# Side-chain changes in a minibinder against a putative pterin-4-alpha-carbinolamine dehydratase

The chemical problem at this site is to cover small nonpolar surfaces that lie among charged side chains and exposed backbone, whose polar groups are costly to strip of water. The site spans a helix and the adjoining loop of the target, a bacterial putative pterin-4-alpha-carbinolamine dehydratase. The binder is a helical protein of 80 residues.

Target sequence: MTITATELTQRHCRPCEGGVPALSAAEVRERLRAVPQWRLTDDGKRIRREWRVKDFATALDFFARVGQVAEAEDHHPDLHLTGYRNVAIELSTHAVGGLTENDFILAAKIDQLPVELKK

Starting binder sequence: SIAERDAIVDRVSFRARDRLIQLSEEYGASHDLLKEAIDEQDAFFEREKERFRATGDLEELRRRAAEELERIKEKIKALV

In silico complex, binder last:
């Protein structure tokens, strides 16, 4: 069974409570195929994507759009801005100490947001 | 155990995936080409689980993973 980016963007995040297990490595690998620009961090508990955007204003505008998606889904990523235009976004589900479907739903929705990259 | 050996293959596979993403960005591969390359690499590592369960030979696993990455890299270069 293959999960697609389109299917993920059509879903909505659901509240997670402690005690529900994080996705297994196999389940994570399956979902990463739908979001191929995201990678699993070395600790196995977060997914991350990096962008080098055009400028500082572009980075701030992008974060505002990501924030709108995060608020709508009630699931919030870590946002990193360094070197005025280097963006990194990390996703995890604290309640389970790892990754859930919510992290991949948000990653897929973030991938749809327009952002101007540096050339 | 089988679970421990599968986990080792998974960790090697995630690191190989990172390198594949970096290579695709370097060569300017399309999103579709990257997806196909990742699918091919994932299929390789699923097959590697059977071999590694039997052998536990991490050096051989890493060597075969590097050879597969090189093979996929050459396919990407040919198509960009």
């Amino acid at each position: 069974m293959t999960i697609t980016a389109t299917e993920l963007t059509q879903r909505h995040c659901r509240p997670c409570e402690g005690g529900v297990p994080a996705l297994s490595a196999a389940e994570v690998r399956e979902r990463l195929r739908a979001v191929p620009q995201w990678r699993l961090t070395d600790d196995g508990k977060r997914i991350r994507r990096e962008w080098r955007v055009k400028d500082f204003a572009t980075a701030l505008d992008f974060f505002a759009r990501v924030g709108q998606v995060a608020e709508a889904e009630d699931h919030h990523p870590d946002l990193h801005l360094t070197g005025y235009r280097n963006v990194a976004i990390e996703l995890s589900t604290h309640a389970v100490g790892g990754l859930t479907e919510n992290d991949f739903i948000l990653a897929a929705k973030i991938d749809q947001l327009p952002v101007e990259l540096k050339k | 155990s089988i679970a421990e050996r599968d986990a080792i293959v998974d960790r090697v596979s995630f690191r190989a995936r990172d390198r594949l993403i970096q290579l695709s960005e370097e060569y300017g591969a399309s999103h579709d080409l990257l997806k196909e390359a990742i699918d091919e690499q994932d299929a390789f590592f699923e097959r590697e689980k059977e071999r590694f369960r039997a052998t536990g030979d991490l050096e051989e696993l890493r060597r075969r993973a590097a050879e597969e990455l090189e093979r996929i890299k050459e396919k990407i270069k040919a198509l960009v």

The target helix presents A25, V28 and L32 beside the positively charged R29 and R33, and the loop runs from V35 to D42. All structures here are generated by a model, and all outcomes are predicted from them rather than measured. Each trial makes one change to the current lead, which is initially the starting binder.

1. The change is R to W at position 17, in the binder's first helix, where the arginine lies against target L32 and hydrogen-bonds to the backbone of L32 and W38. By the model, the variant is far less likely to bind, and it is set aside. It has no reliable placement on the target, probably because a rigid indole cannot reproduce arginine's reach and spread of hydrogen-bond donors.

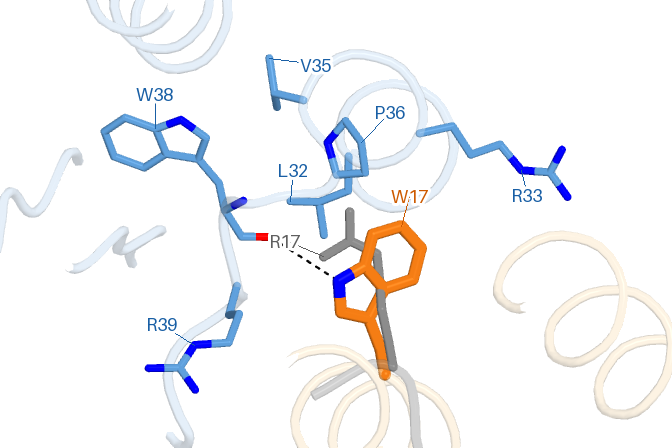
R to W at position 17, with the old side chain in gray, the new one in orange, and target L32, R33, V35, P36, W38 and R39 in blue. Dashes in these pictures mark polar contacts in a single prediction; the discussion ignores those that don't recur across predictions.

2. The same backbone-binding arginine is changed, R to H at position 17. Predicted binding is far less likely, so arginine stays. The model finds no convincing complex; histidine is shorter and mostly uncharged, and may fail to reach the target's carbonyl oxygens.

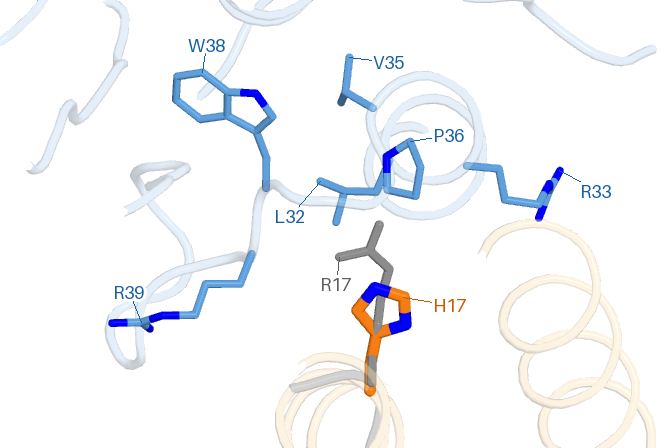
R to H at position 17, overlaid on the earlier pose, near target L32, P36 and W38.

3. In the second helix, H to V at position 31 replaces a ring that rests on target P36. This variant is far more likely to bind, by the model, and becomes the current lead. V31 only grazes target P36 and Q37, while binder D39 gains contact with target R33. Binder R17 loses its backbone hydrogen bonds and approaches the like-charged target R29, and binder D42 loses its salt bridge to target R33. A small nonpolar residue may suit this edge, but the contacts do not explain so large a gain.

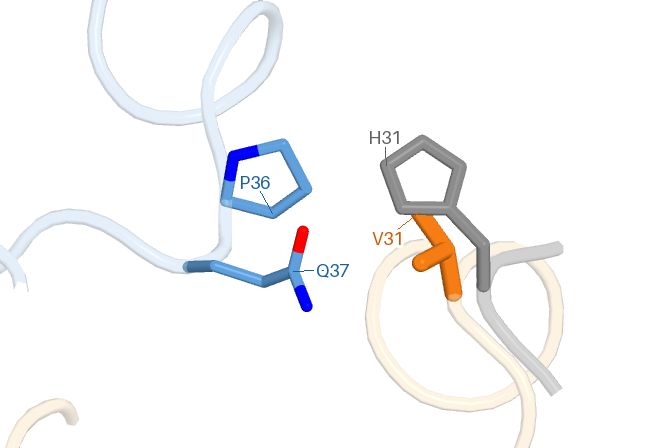
H to V at position 31, beside target P36 and Q37.

4. R to M at position 15 replaces a first-helix arginine that just brushes target D42. The model makes binding far less likely, and the change is dropped. Methionine keeps no consistent contact with the target. Loss of attraction to the aspartate may contribute, although the original contact is slight.

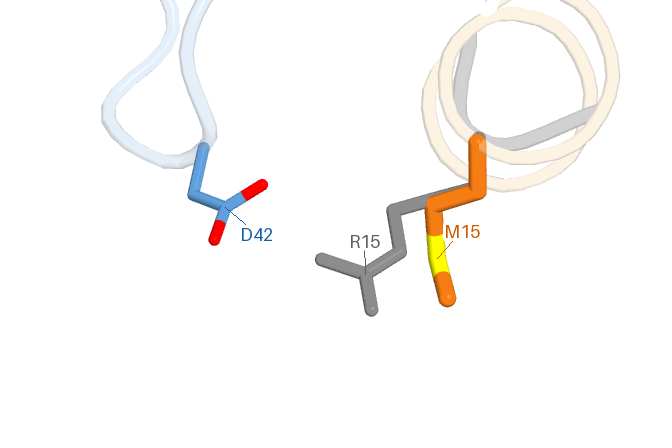
R to M at position 15, with target D42.

5. D to Q at position 18 alters a first-helix residue that lies against target R39 and forms a salt bridge with it. The result is far less likely to bind, by the model, and is not kept. Its position on the target is uncertain, so a poor fit of the longer side chain is only a possible cause.

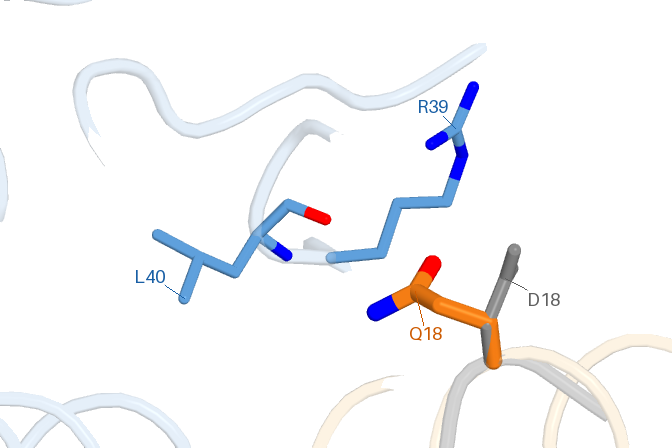
D to Q at position 18, overlaid on the earlier pose, with target R39 and L40.

6. I to W at position 38 enlarges a second-helix residue that sits against target P36. Binding becomes far less likely in the model, and isoleucine remains. No dependable arrangement emerges, which suggests that the space beside the proline cannot hold an indole.

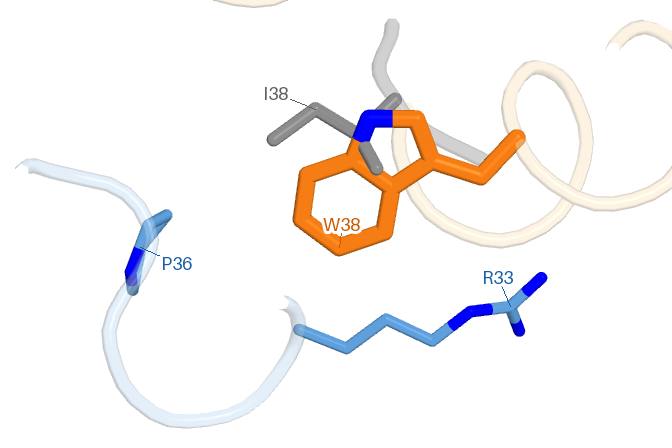
I to W at position 38, near target R33 and P36.

7. R to Y at position 17 removes a positive charge that, in the current lead, lies close to target R29. The model rates the variant far less likely to bind, and it is discarded. The complex is poorly defined. Any relief of repulsion seems to be outweighed by losing the long, flexible arginine, for which none of the rings tried can substitute.

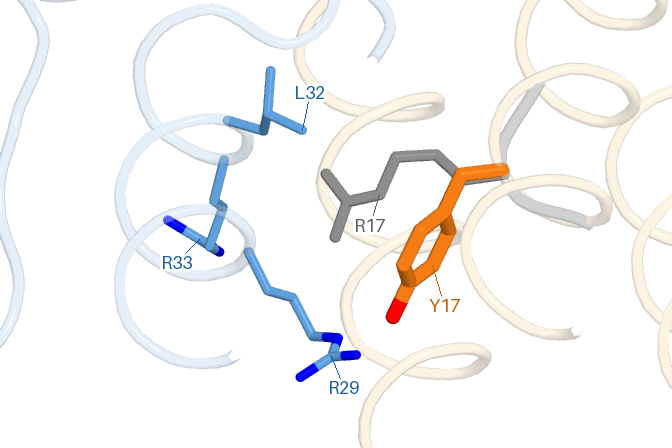
R to Y at position 17, overlaid on the earlier pose, with target R29, L32 and R33.

8. R to F at position 15 puts an aromatic ring where arginine lightly touches target D42. By the model, binding is far less likely, so the current lead stands. The variant cannot be placed with confidence. Together with methionine, it suggests that this position disfavors nonpolar side chains.

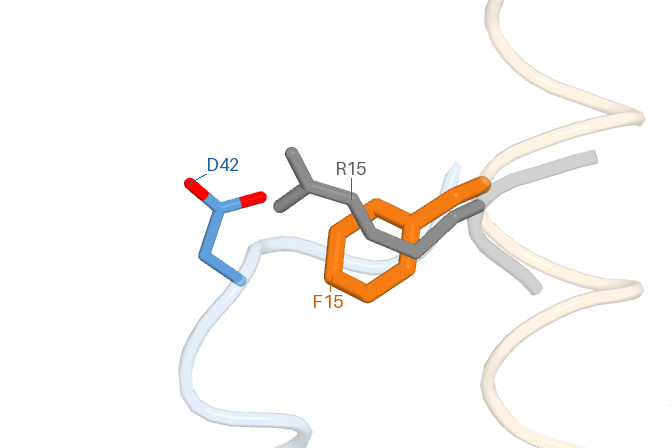
R to F at position 15, with target D42.

9. K to I at position 35 exchanges a second-helix lysine that contacts target P36. The variant is about as likely to bind as the current lead, by the model, and is not carried forward. Isoleucine meets both target R33 and P36. Either side chain can presumably supply the hydrocarbon surface that the proline needs.

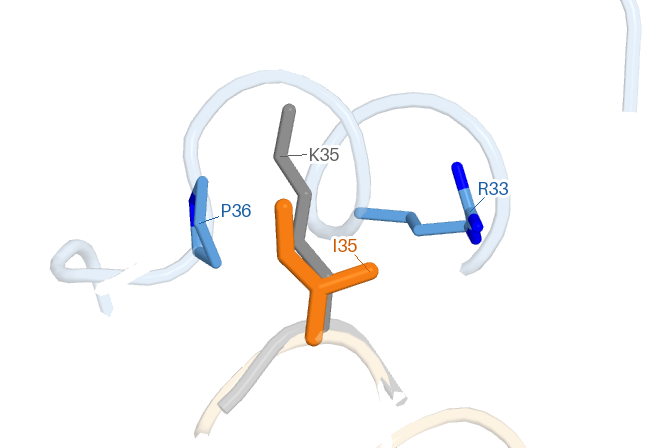
K to I at position 35, beside target R33 and P36.

10. D to S at position 18 shortens and neutralizes the salt-bridge partner of target R39. The model finds this variant less likely to bind, and aspartate is retained. Serine still touches R39, but apparently offers nothing in return for the lost salt bridge.

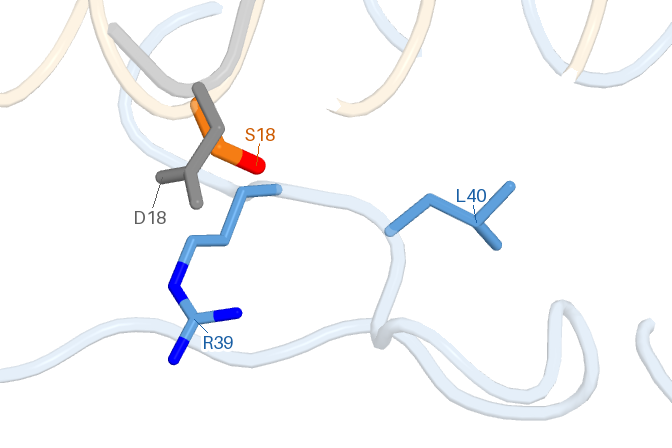
D to S at position 18, near target R39 and L40.

11. I to K at position 21 introduces a charge where the first helix rests against target R39. Predicted binding is far less likely, and the change is rejected. No trustworthy bound structure results, plausibly because lysine repels the arginine that isoleucine had covered.

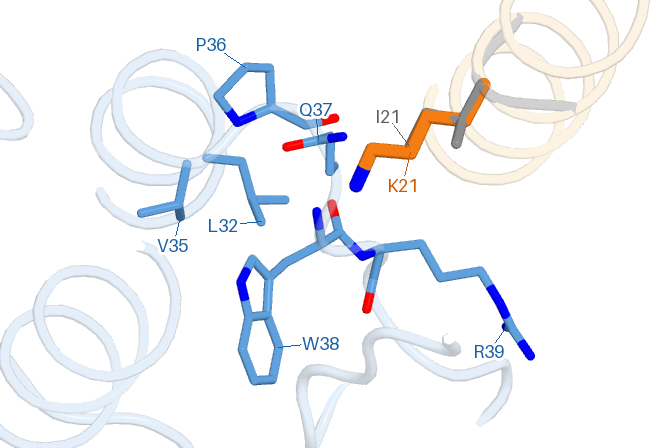
I to K at position 21, overlaid on the earlier pose, near target Q37, W38 and R39.

12. D to N at position 18 swaps the carboxylate paired with target R39 for an amide of similar size. This variant is more likely to bind, by the model, and takes over as the current lead. N18 gives up the salt bridge but stays against R39 and hydrogen-bonds to the backbone of target L40. Binder R17 leaves target R29 and bonds to the backbone of L32, P36 and W38, while binder D39 loses some contact with target R33. An amide of this length seems to fit the loop, where glutamine may be too long and serine too short.

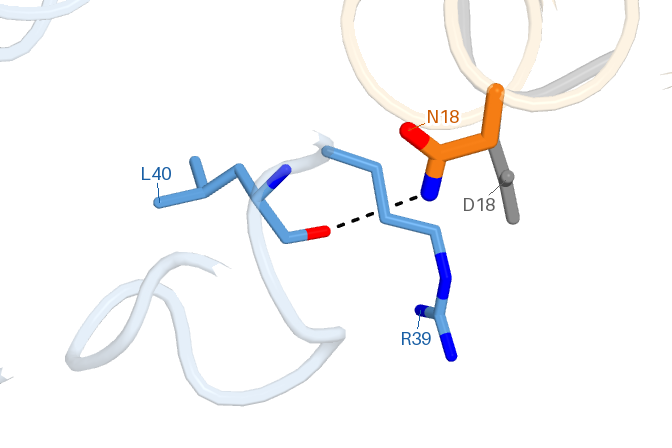
D to N at position 18, near target R39 and L40.

13. I to M at position 21 replaces the branched side chain against target R39 with a longer, unbranched one. In the model, binding is less likely, so isoleucine is kept. Methionine spreads across target Q37, W38 and R39. The wider contact does not account for the decline, which may reflect the cost of ordering a flexible chain.

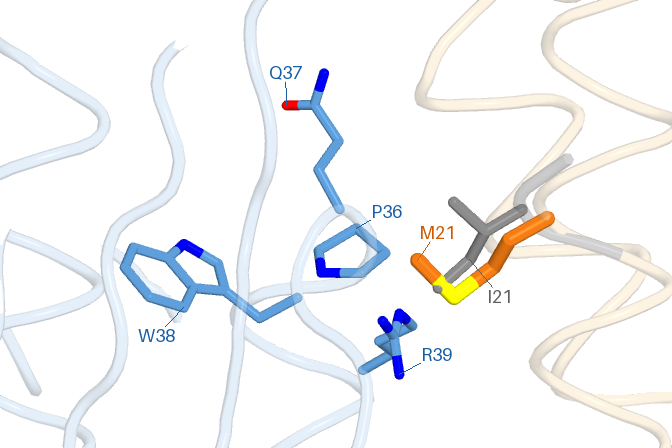
I to M at position 21, with target P36, Q37, W38 and R39.

14. D to W at position 10 replaces a first-helix aspartate that touches target A25 and forms a salt bridge with R29. The variant is far less likely to bind, by the model, and is dropped. Tryptophan contacts target A26 instead. Binder R17 loses its hold on target L32 and P36 and lies near R29 again, which suggests that the aspartate helps by offsetting the charge of R29.

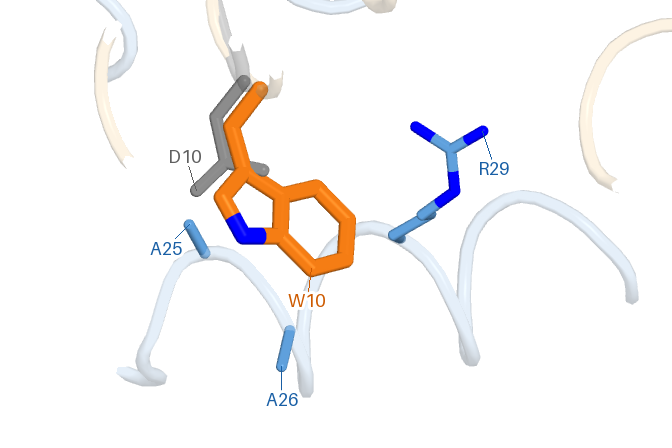
D to W at position 10, with target A25, A26 and R29.

15. F to Y at position 14 adds a hydroxyl to a first-helix ring nestled among target V28, R29, L32 and L40. The model judges binding far less likely, and phenylalanine stays. It cannot settle on a bound arrangement, probably because the hydroxyl would be crowded or left without a partner in this largely nonpolar patch.

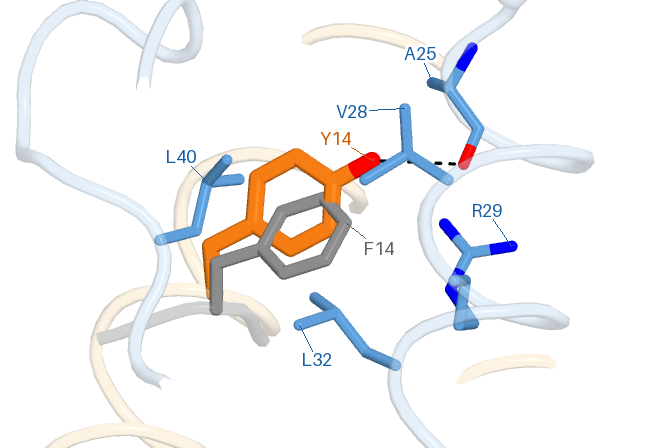
F to Y at position 14, among target A25, V28, R29, L32 and L40.

16. Q to D at position 22 places an acid at a first-helix position with no lasting target contact. Binding is more likely, by the model, and the variant becomes the current lead. D22 forms a salt bridge with target R39, as binder E25 now does, and the backbone of binder N18 hydrogen-bonds to the same arginine. Binder R15 also gains a salt bridge to target D42. The benefit probably comes from this wider polar network.

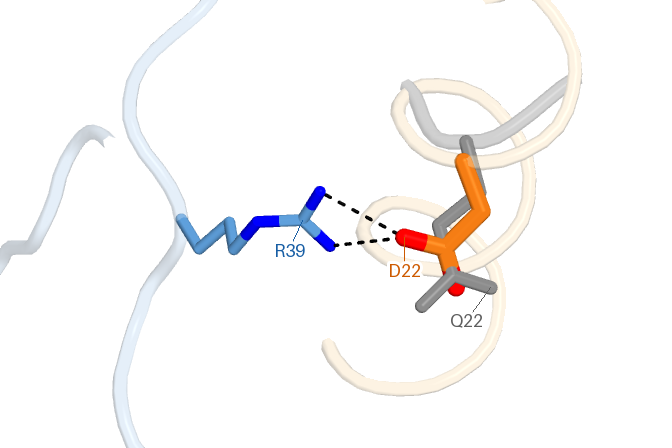
Q to D at position 22, with target R39.

17. R to N at position 15 substitutes a short, neutral amide for the arginine now paired with target D42. By the model, the variant is less likely to bind, and arginine is retained. Asparagine only skims the aspartate. All the replacements tried here remove the positive charge, consistent with that charge being useful.

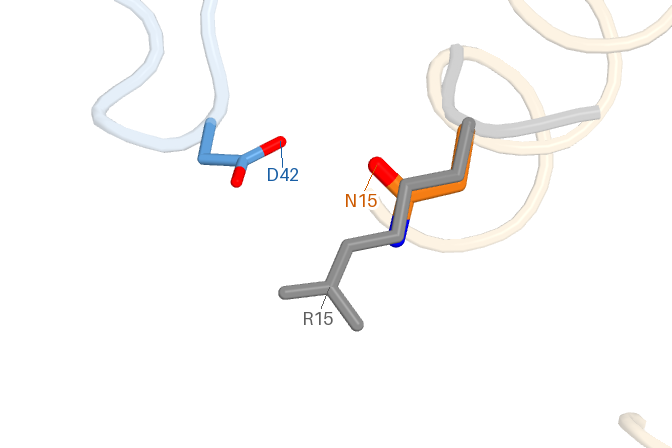
R to N at position 15, with target D42.

The best design overall comes from trial 16 and carries H to V at position 31, D to N at position 18 and Q to D at position 22. By the model, it is far more likely to bind than the starting binder, and its interface is predicted with confidence.

Final binder sequence: SIAERDAIVDRVSFRARNRLIDLSEEYGASVDLLKEAIDEQDAFFEREKERFRATGDLEELRRRAAEELERIKEKIKALV

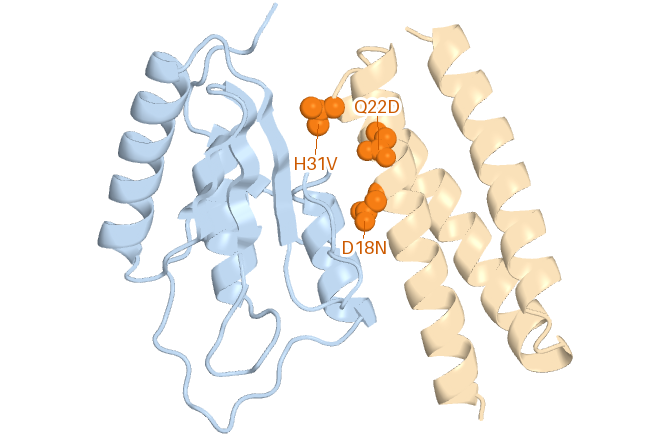
The whole final complex, with the target in pale blue, the binder in pale orange and the side chains that differ from the start as orange spheres.

The predictions favor a binder whose first helix carries most of the interface. At its center are phenylalanine at position 14, against target V28, L32 and L40, and arginine at 17 and asparagine at 18, which hydrogen-bond to the target backbone. Complementary charges surround them: an acid at position 10 for target R29, acids at 22 and 25 for target R39, and arginine at 15 for target D42. Isoleucine at 21 supplies nonpolar contact with target R39.

On the second helix, the predictions favor modest aliphatic side chains around target P36, with valine at 31 and isoleucine at 38, while position 35 accepts lysine or isoleucine. Binder L34 also meets the proline and binder D39 pairs with target R33, although these roles, like that of binder E25, rest on modelled contacts alone. The changes to avoid are rings at 17, tryptophan at 10 or 38, a ring hydroxyl at 14, loss of the charge at 15, glutamine or serine at 18, and lysine or methionine at 21.